The target is a glutamine amidotransferase from Gammaproteobacteria: MTTKPVIGITLDIENEPSYAHEPWYALRENYCSAVTQAGGLPMCLPHEVTAVNDYLDQLDGLIISGGMYDIHPEFYGEDKIEGELVTKDTRTEFELALAKEALARNIPVIGICGGMQILAVIKGAKLIQDIRLEVEGSQEHMQPLPHNVPAHTVNFIPGTKAYHLFGKEKVSVNSVHHQAVKDLSPEIMVSAMSEDNIIEAIEIPSQRFCLGFQWHPEYQISEGEKKVYLAFIEAAKKTRAQVKS

The starting design is a 68-residue minibinder: SEEAKKQFQKDLEYLGYLNAQLKFIYELRGKVGGSGRKLFKRIFTEDRIKQLEENKVETIKKLKEALQ

A model of the two together, with the target as the first chain:
Amino acid sequence: MTTKPVIGITLDIENEPSYAHEPWYALRENYCSAVTQAGGLPMCLPHEVTAVNDYLDQLDGLIISGGMYDIHPEFYGEDKIEGELVTKDTRTEFELALAKEALARNIPVIGICGGMQILAVIKGAKLIQDIRLEVEGSQEHMQPLPHNVPAHTVNFIPGTKAYHLFGKEKVSVNSVHHQAVKDLSPEIMVSAMSEDNIIEAIEIPSQRFCLGFQWHPEYQISEGEKKVYLAFIEAAKKTRAQVKS
Amino acid sequence: SEEAKKQFQKDLEYLGYLNAQLKFIYELRGKVGGSGRKLFKRIFTEDRIKQLEENKVETIKKLKEALQ
């Protein structure tokens, strides 16, 4: 019997015909390898809403992955502004249901990029639908390839878990997003900001372990991201021990 | 009681987060101007700041009562 904690990772879904004519699931390899390198067992999750409880019965931790999609404003109660949205509403519905139940069970969770935004929306936050359109003077948050190099600095807030794990106030991170969180509920604490004052990391302190990052820590550009994954896996091991005892 | 001790520790940790957040929010508010102030108000609304302050007062009250 393995002692590795089982880490669910939500899949992306595509509808273009390069791989298959029918819709197909995908996930970048580094979402999984980052978990393996930290000592967890990655398990990719199809968007089966009826399976949410069955999934969570088997999981010790959850990662809500990012992707090339937007959260439709109807999910946070706002009207669509003028501009292009690339939404995956069935994925969003699945991730909202899955993450809501994971938080209710107090299972360790990391939200990455769009996954951070899912965590925020569950708690009643809103999104800036497009940084370029809505934020005067904003910096570019959609870096060109390659995505495995830093694009800008984030400032961690002292007294937060992310600050302690990174061990530095300022860290350079990648950036591949055009939406951002706003109007956070008091349950959510900001743990990092960009120089142009975009929220880059959040925490939910009522949870045993719940962190969100607006960048992509699965690339493991710095030692801080490695420490985040190690801490997450340690928290997930405690979930596994509690279930078996 | 062990349950009361665990709750006291949780309340202390939460107070630490509230103090860190409010300190950060007020320092940022003092730095921003122009378009930066407009963004600040969309991120840290008056209601959110008020709720954080009220949560701080409530948490301090819970901690004081637990020590009595």

The site runs from the target's Glu134 and Val135, past Asp183 and Pro186, to a largely nonpolar stretch including Met189, Val190 and Met193. Three binder helices and a loop meet it. Residues mentioned here with numbers above 100 are the target's, and the rest are the binder's.

All structures and binding changes come from computational prediction, and none is measured. Each variant is built on the best design so far, called the reference, and compared with it.

## Position 51

Gln51, in the third helix, rests against the target's Pro186. Does mutating glutamine 51 to phenylalanine weaken predicted binding?

Yes, greatly. The model can no longer place the binder reliably, so there are no new contacts to interpret. Aromatic rings often stack well on proline, but this one may be too bulky for its position.

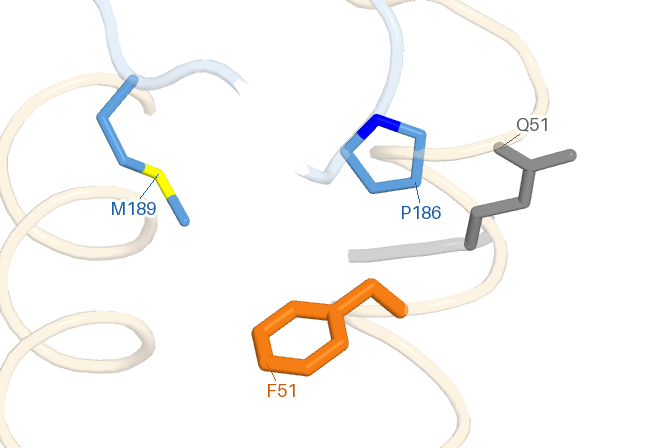
Glutamine 51 to phenylalanine, overlaid on the earlier pose near the target's Pro186 and Met189, with the old side chain gray, the new one orange and target residues blue. Only one of the repeated predictions is pictured each time, with dashes for its possible hydrogen bonds; the text follows the consensus of the predictions, so the two can differ.

## Position 55

A turn further along, Asn55 only grazes Pro186. Would you class asparagine 55 to lysine as enhancing, reducing or neutral for predicted affinity?

It is predicted to reduce affinity. Lysine also just brushes the proline, while Ile43 and Thr45 lose their hydrogen bonds to the target's Asp183. The local contacts do not explain that distant loss.

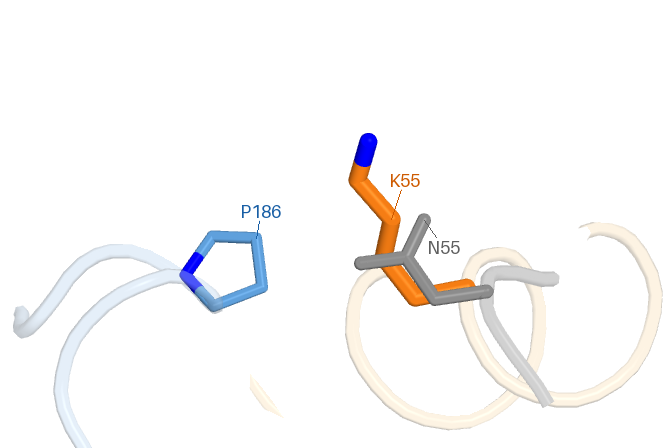
Asparagine 55 to lysine, beside the target's Pro186.

## Position 21

Gln21, in the first helix, lies against Met189 and Val190 and hydrogen-bonds to the Val190 backbone. Would glutamine 21 to methionine change how the binder is expected to hold the target?

Yes, the modelled hold is much weaker. Methionine touches both residues but cannot replace the amide's hydrogen bond. Leu18 also leaves Met189, and Arg48 loses its bond to the Leu184 backbone. The glutamine probably fixes the helix in place while satisfying a polar backbone group in greasy surroundings.

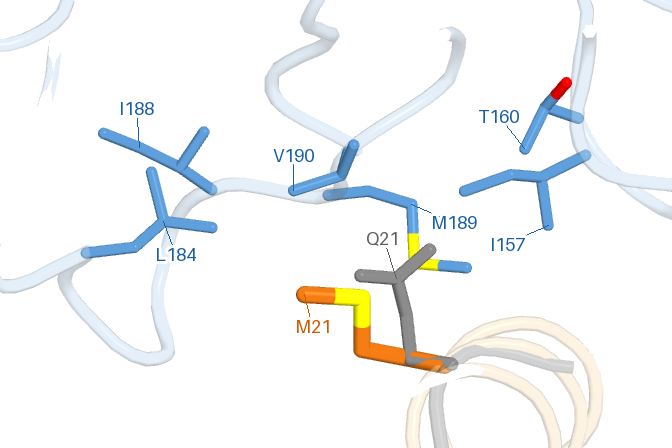
Glutamine 21 to methionine, with the target's Met189, Val190 and their neighbors.

## Positions 28 and 43

Leu28, in the first helix, skims Met193 and Asn197. Ile43, in the second, contacts Ile199 and shares a backbone hydrogen bond with Asp183. Do leucine 28 to glutamine and isoleucine 43 to tryptophan together bring a predicted gain in affinity?

No, computed affinity falls sharply. Gln28 makes no lasting contact. Trp43 touches Met193 and Ile199, but both its backbone bond and Thr45's bond to Asp183 are gone. The large ring may pry this region apart, although either mutation could be responsible.

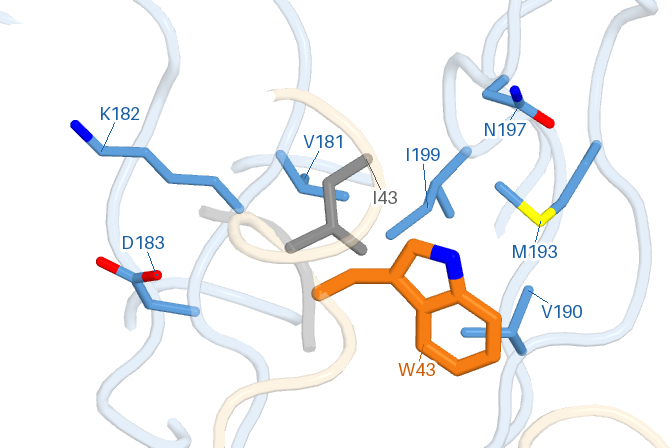
Isoleucine 43 to tryptophan, among target residues including Asp183, Met193 and Ile199.

## Positions 18 and 42

Leu18 sits on Met189. Arg42, in the second helix, forms a salt bridge and a hydrogen bond with Glu134 and a backbone bond with Asp183, but lies near the like-charged Lys182. In which direction do leucine 18 to isoleucine and arginine 42 to phenylalanine push predicted binding?

They push it downward. Ile18 hardly reaches Met189, and Phe42 leans on Lys182 with none of the arginine's polar bonds. Relief from charge repulsion and new contacts from Phe44 and Leu52 apparently cannot compensate, though the cost cannot be divided between the mutations.

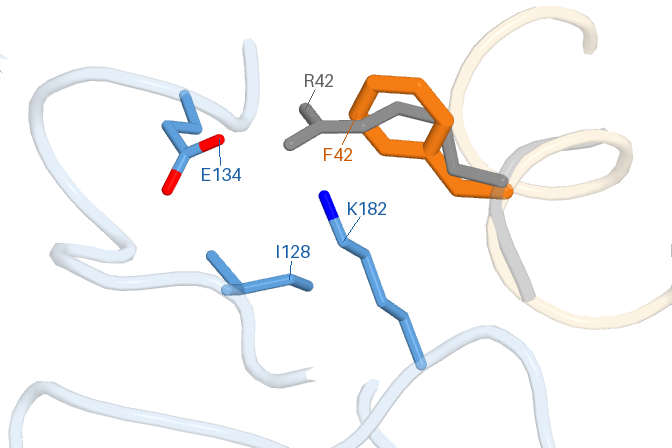
Arginine 42 to phenylalanine, near the target's Ile128, Glu134 and Lys182.

## Positions 24 and 52

Phe24, in the first helix, spans Ile157 and Met193, while Leu52, in the third, touches Pro186. Does changing phenylalanine 24 to valine and leucine 52 to valine weaken modelled binding?

Yes, severely, and no trustworthy binding arrangement emerges. Both side chains shrink, which may leave nonpolar target surface uncovered, and valine is also less suited to helices. Either change could be the main cause.

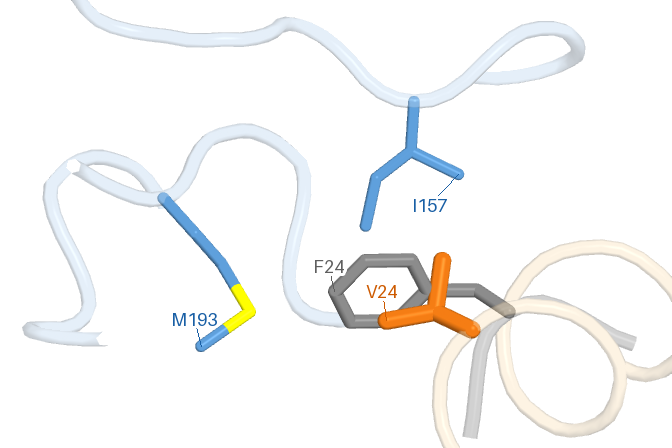
Phenylalanine 24 to valine, with the target's Ile157 and Met193.

## Positions 17 and 20

In the first helix, Tyr17 contacts Thr160, Met189 and Pro205 and hydrogen-bonds to Glu203 and the Lys161 backbone. Ala20 scarcely meets Ile157 and Pro158. Is the variant with tyrosine 17 to glutamine and alanine 20 to isoleucine predicted to enhance affinity, reduce it or be neutral?

It is predicted to enhance affinity and becomes the reference, carrying both mutations forward. Gln17 keeps Met189 and Pro205 without the tyrosine's hydrogen bonds, and Ile20 reaches Gly159 and Met189. Elsewhere, Ile43 gains a backbone bond with Leu184, Arg48 switches its bond from Leu184 to Gly124, and Tyr14 and Leu18 leave Met189. Isoleucine may fill space that alanine left empty, but the gain belongs to the pair.

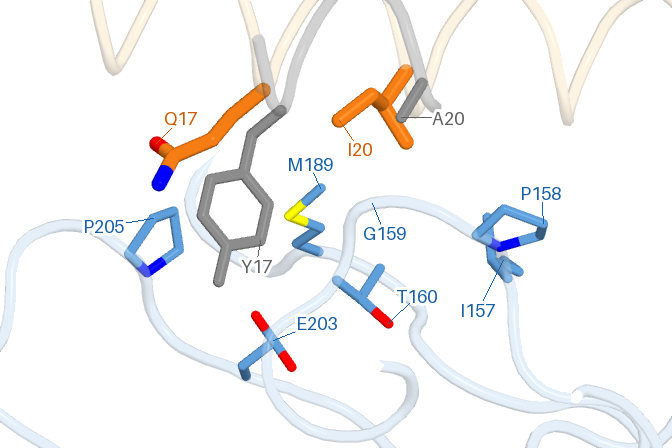
Tyrosine 17 to glutamine and alanine 20 to isoleucine, with target residues including Gly159, Met189, Glu203 and Pro205.

## Positions 39 and 51

Leu39, in the second helix, nestles against Val135 and Asn197, and Gln51 touches Pro186. Would leucine 39 to isoleucine with glutamine 51 to methionine make any difference to predicted binding?

Yes, it is predicted to be far weaker. Both new residues keep the old partners, and Lys38 even gains a salt bridge with Glu136. However, Ser35 comes off Glu136, and Arg42 and Ile43 lose their backbone bonds to Asp183 and Leu184. The second helix may be seated less well, with neither mutation singled out.

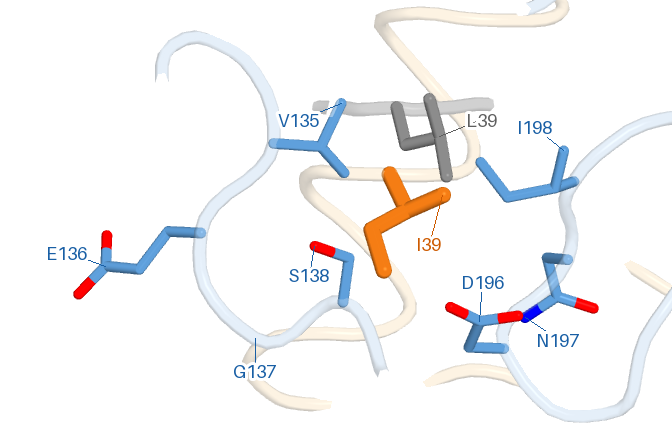
Leucine 39 to isoleucine, near the target's Val135, Glu136 and Asn197.

## Position 39

The reference still has Leu39 against Val135 and Asn197. Is leucine 39 to tyrosine a gain-of-affinity mutation in the model?

No, predicted affinity drops. Tyrosine keeps both partners, adds Ile128 and Ile198, and hydrogen-bonds to the Asn197 backbone. These contacts do not explain the decline, which shows that touching more of the target need not mean fitting it better.

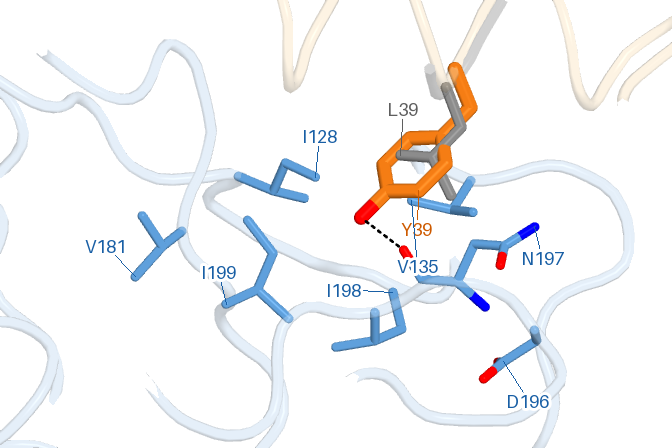
Leucine 39 to tyrosine, among target residues including Ile128, Val135, Asn197 and Ile198.

## Positions 35 and 39

Ser35, a turn before Leu39, touches Glu136 and hydrogen-bonds to its backbone, while Leu39 meets Val135 and Asn197. Which way does serine 35 to arginine, combined with leucine 39 to tyrosine, move computed binding?

It moves steeply down. Arg35 touches Glu136 but forms neither the serine's bond nor a salt bridge, and Tyr39 now lacks its bond to Asn197. Because tyrosine alone costs less, the arginine seems to add harm here, perhaps by replacing a small, well-placed polar group.

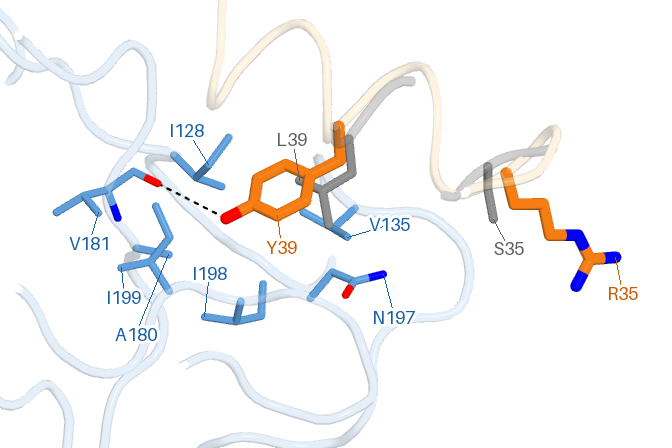
Leucine 39 to tyrosine and serine 35 to arginine, with target residues including Ile128, Val135 and Asn197.

## Positions 28 and 51

Leu28 lies at the fringe of Met193 and Asn197, and Gln51 on Pro186. Do leucine 28 to methionine and glutamine 51 to phenylalanine weaken predicted binding?

Yes, by a wide margin, and the binder's placement becomes uncertain. Phe51 alone does the same to the starting design, so it is the likelier cause, and little can be concluded about Met28.

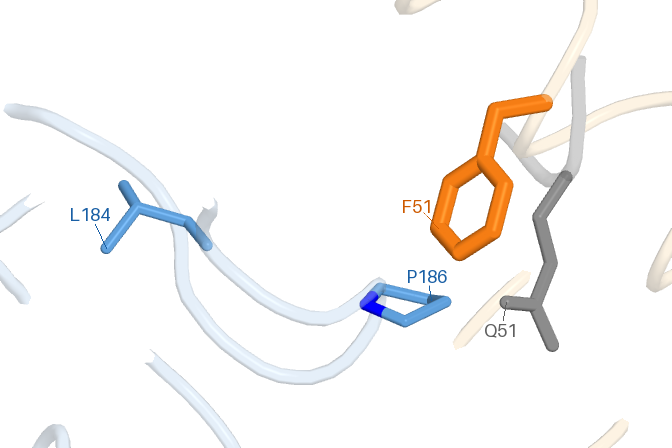
Glutamine 51 to phenylalanine, near the target's Leu184 and Pro186.

## Position 55 again

Asn55 remains in only faint contact with Pro186. How would you class asparagine 55 to leucine for predicted affinity: enhancing, reducing or neutral?

It is predicted to be neutral, and the reference stands. Leucine settles onto Pro186, while Arg42 loses some packing with Glu134. This edge position seems to accept a nonpolar side chain better than lysine, without rewarding it.

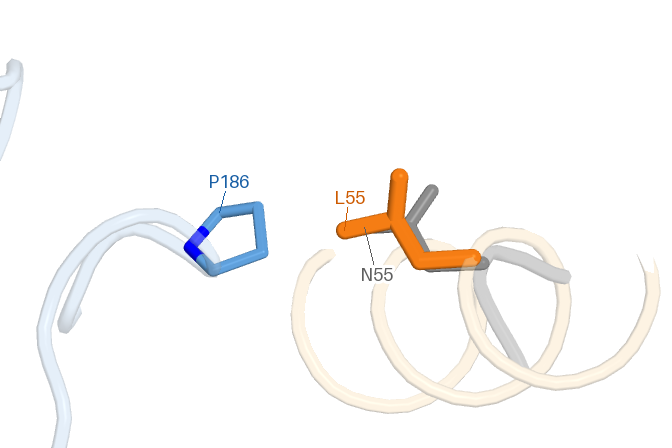
Asparagine 55 to leucine, beside the target's Pro186.

## Positions 28 and 48

Leu28 is barely in reach of Met193 and Asn197. Arg48, in the third helix, lies along Asp183 through Pro186, with a salt bridge to Asp183 and a hydrogen bond to the Gly124 backbone. Would leucine 28 to histidine and arginine 48 to phenylalanine alter expected binding?

Yes, it is expected to be much weaker. The binder shifts, His28 bonds to Glu169, and Phe48 keeps only Ser185 and Pro186. Ile20 loses Gly159 and Met189. Losing the polar anchor at 48 or gaining a new partner at 28 could each draw the binder out of place.

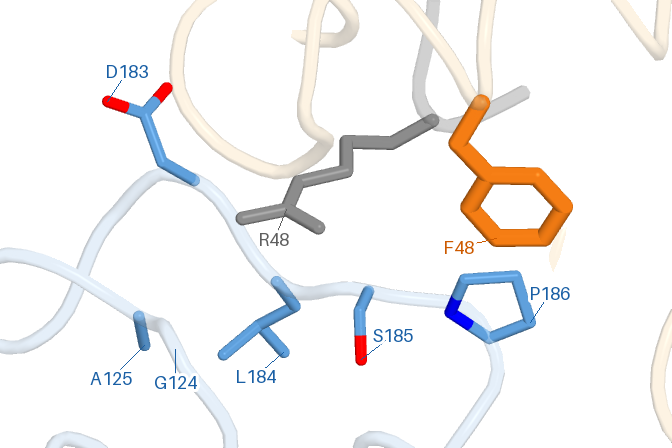
Arginine 48 to phenylalanine, with the target's Gly124, Ala125 and Asp183 through Pro186.

## Positions 17 and 48

Gln17 contacts Met189 and Pro205, and Arg48 holds Asp183 and Gly124. Does returning glutamine 17 to tyrosine, together with arginine 48 to glutamate, improve predicted affinity?

No, modelled affinity declines. Tyr17 recovers its bond to Glu203. Glu48 lies along Leu184 through Pro186 without the arginine's polar bonds, and Thr45 loses its bond to Asp183. A negative charge near that aspartate is plausibly unfavorable, though the tyrosine may contribute.

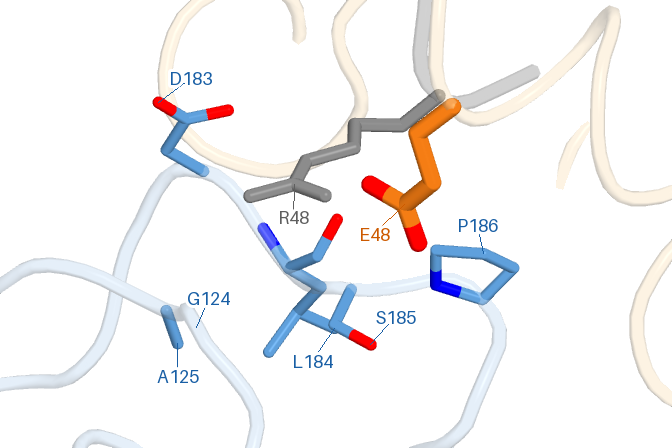
Arginine 48 to glutamate, with the target's Gly124, Ala125 and Asp183 through Pro186.

## Position 48

Arg48 still has its salt bridge to Asp183 and its bond to Gly124. In which direction does arginine 48 to tyrosine push predicted binding?

It pushes it upward, and this variant becomes the reference. Tyrosine covers Leu184, Ser185 and Pro186 and hydrogen-bonds to the Ile188 backbone. Tyr14 and Leu18 return to Met189, while Gln17 leaves Pro205 and Ile20 leaves Met189. A flat ring anchored by its hydroxyl seems to outweigh the salt bridge. Phenylalanine lacks that hydroxyl, although its variant also carries His28, so the comparison is only suggestive.

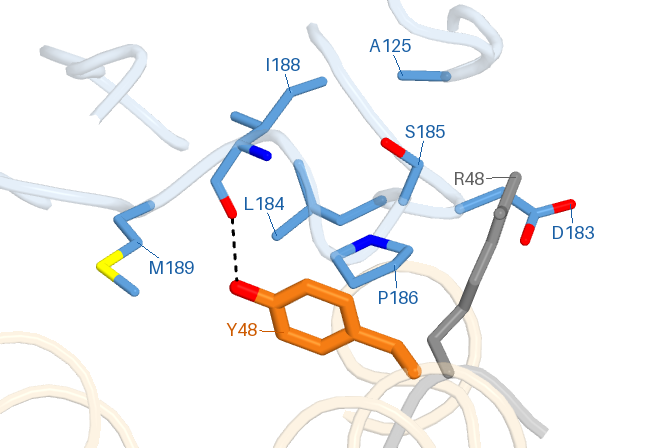
Arginine 48 to tyrosine, with target residues including Leu184, Ser185, Pro186 and Ile188.

## Position 51 again

Gln51 continues to rest on Pro186. Does glutamine 51 to leucine weaken predicted binding?

No, modelled binding looks unaffected, and glutamine stays. Leucine makes the same contact, suggesting that the trouble with phenylalanine is its size or shape rather than its nonpolar character.

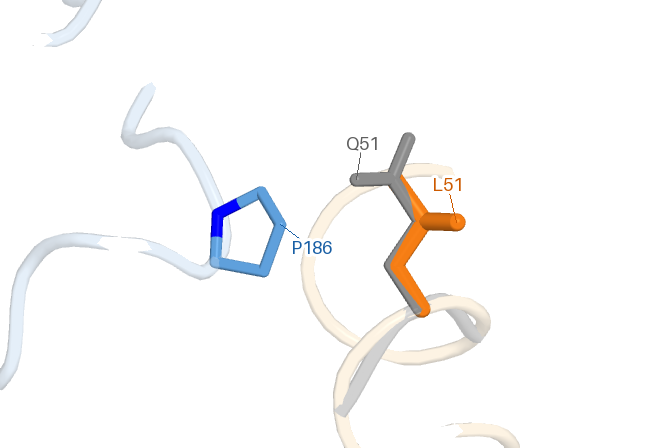
Glutamine 51 to leucine, beside the target's Pro186.

## What the target wants

The best design carries tyrosine 17 to glutamine, alanine 20 to isoleucine and arginine 48 to tyrosine. Its interface is modelled with confidence, and it is predicted to bind far better than the start.

Its sequence is: SEEAKKQFQKDLEYLGQLNIQLKFIYELRGKVGGSGRKLFKRIFTEDYIKQLEENKVETIKKLKEALQ

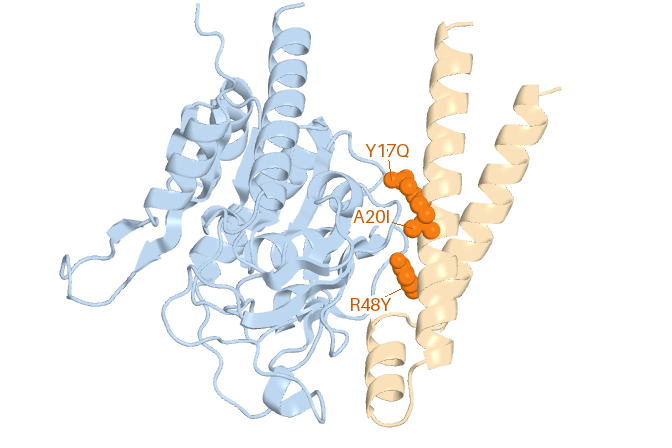
The final complex, with the target pale blue, the binder pale orange and the side chains that differ from the start as orange spheres.

The predictions favor nonpolar coverage pinned by hydrogen bonds to the target's backbone. The clearest cases, each tested alone, are the amide of Gln21 at Val190, the ring and hydroxyl of Tyr48 along Leu184 through Ile188, and leucine rather than tyrosine at 39, against Val135. Gln17 and Ile20 are favored as a pair, joining Tyr14 and Leu18 around Met189 and Gly159.

Paired mutations suggest, less firmly, keeping a large nonpolar Phe24 over Ile157 and Met193, a small polar Ser35 at Glu136, a positive Arg42 at Glu134, and aliphatic Ile43 and Leu52 at Ile199 and Pro186. Positions 51 and 55 accept leucine with no predicted gain.

The predictions disfavor phenylalanine at 51, lysine at 55, methionine at 21 and probably a negative charge at 48. They also warn against disturbing the binder's hydrogen bonds to Asp183 and Leu184, which disappear in several variants with weaker computed binding, even when new contacts form elsewhere.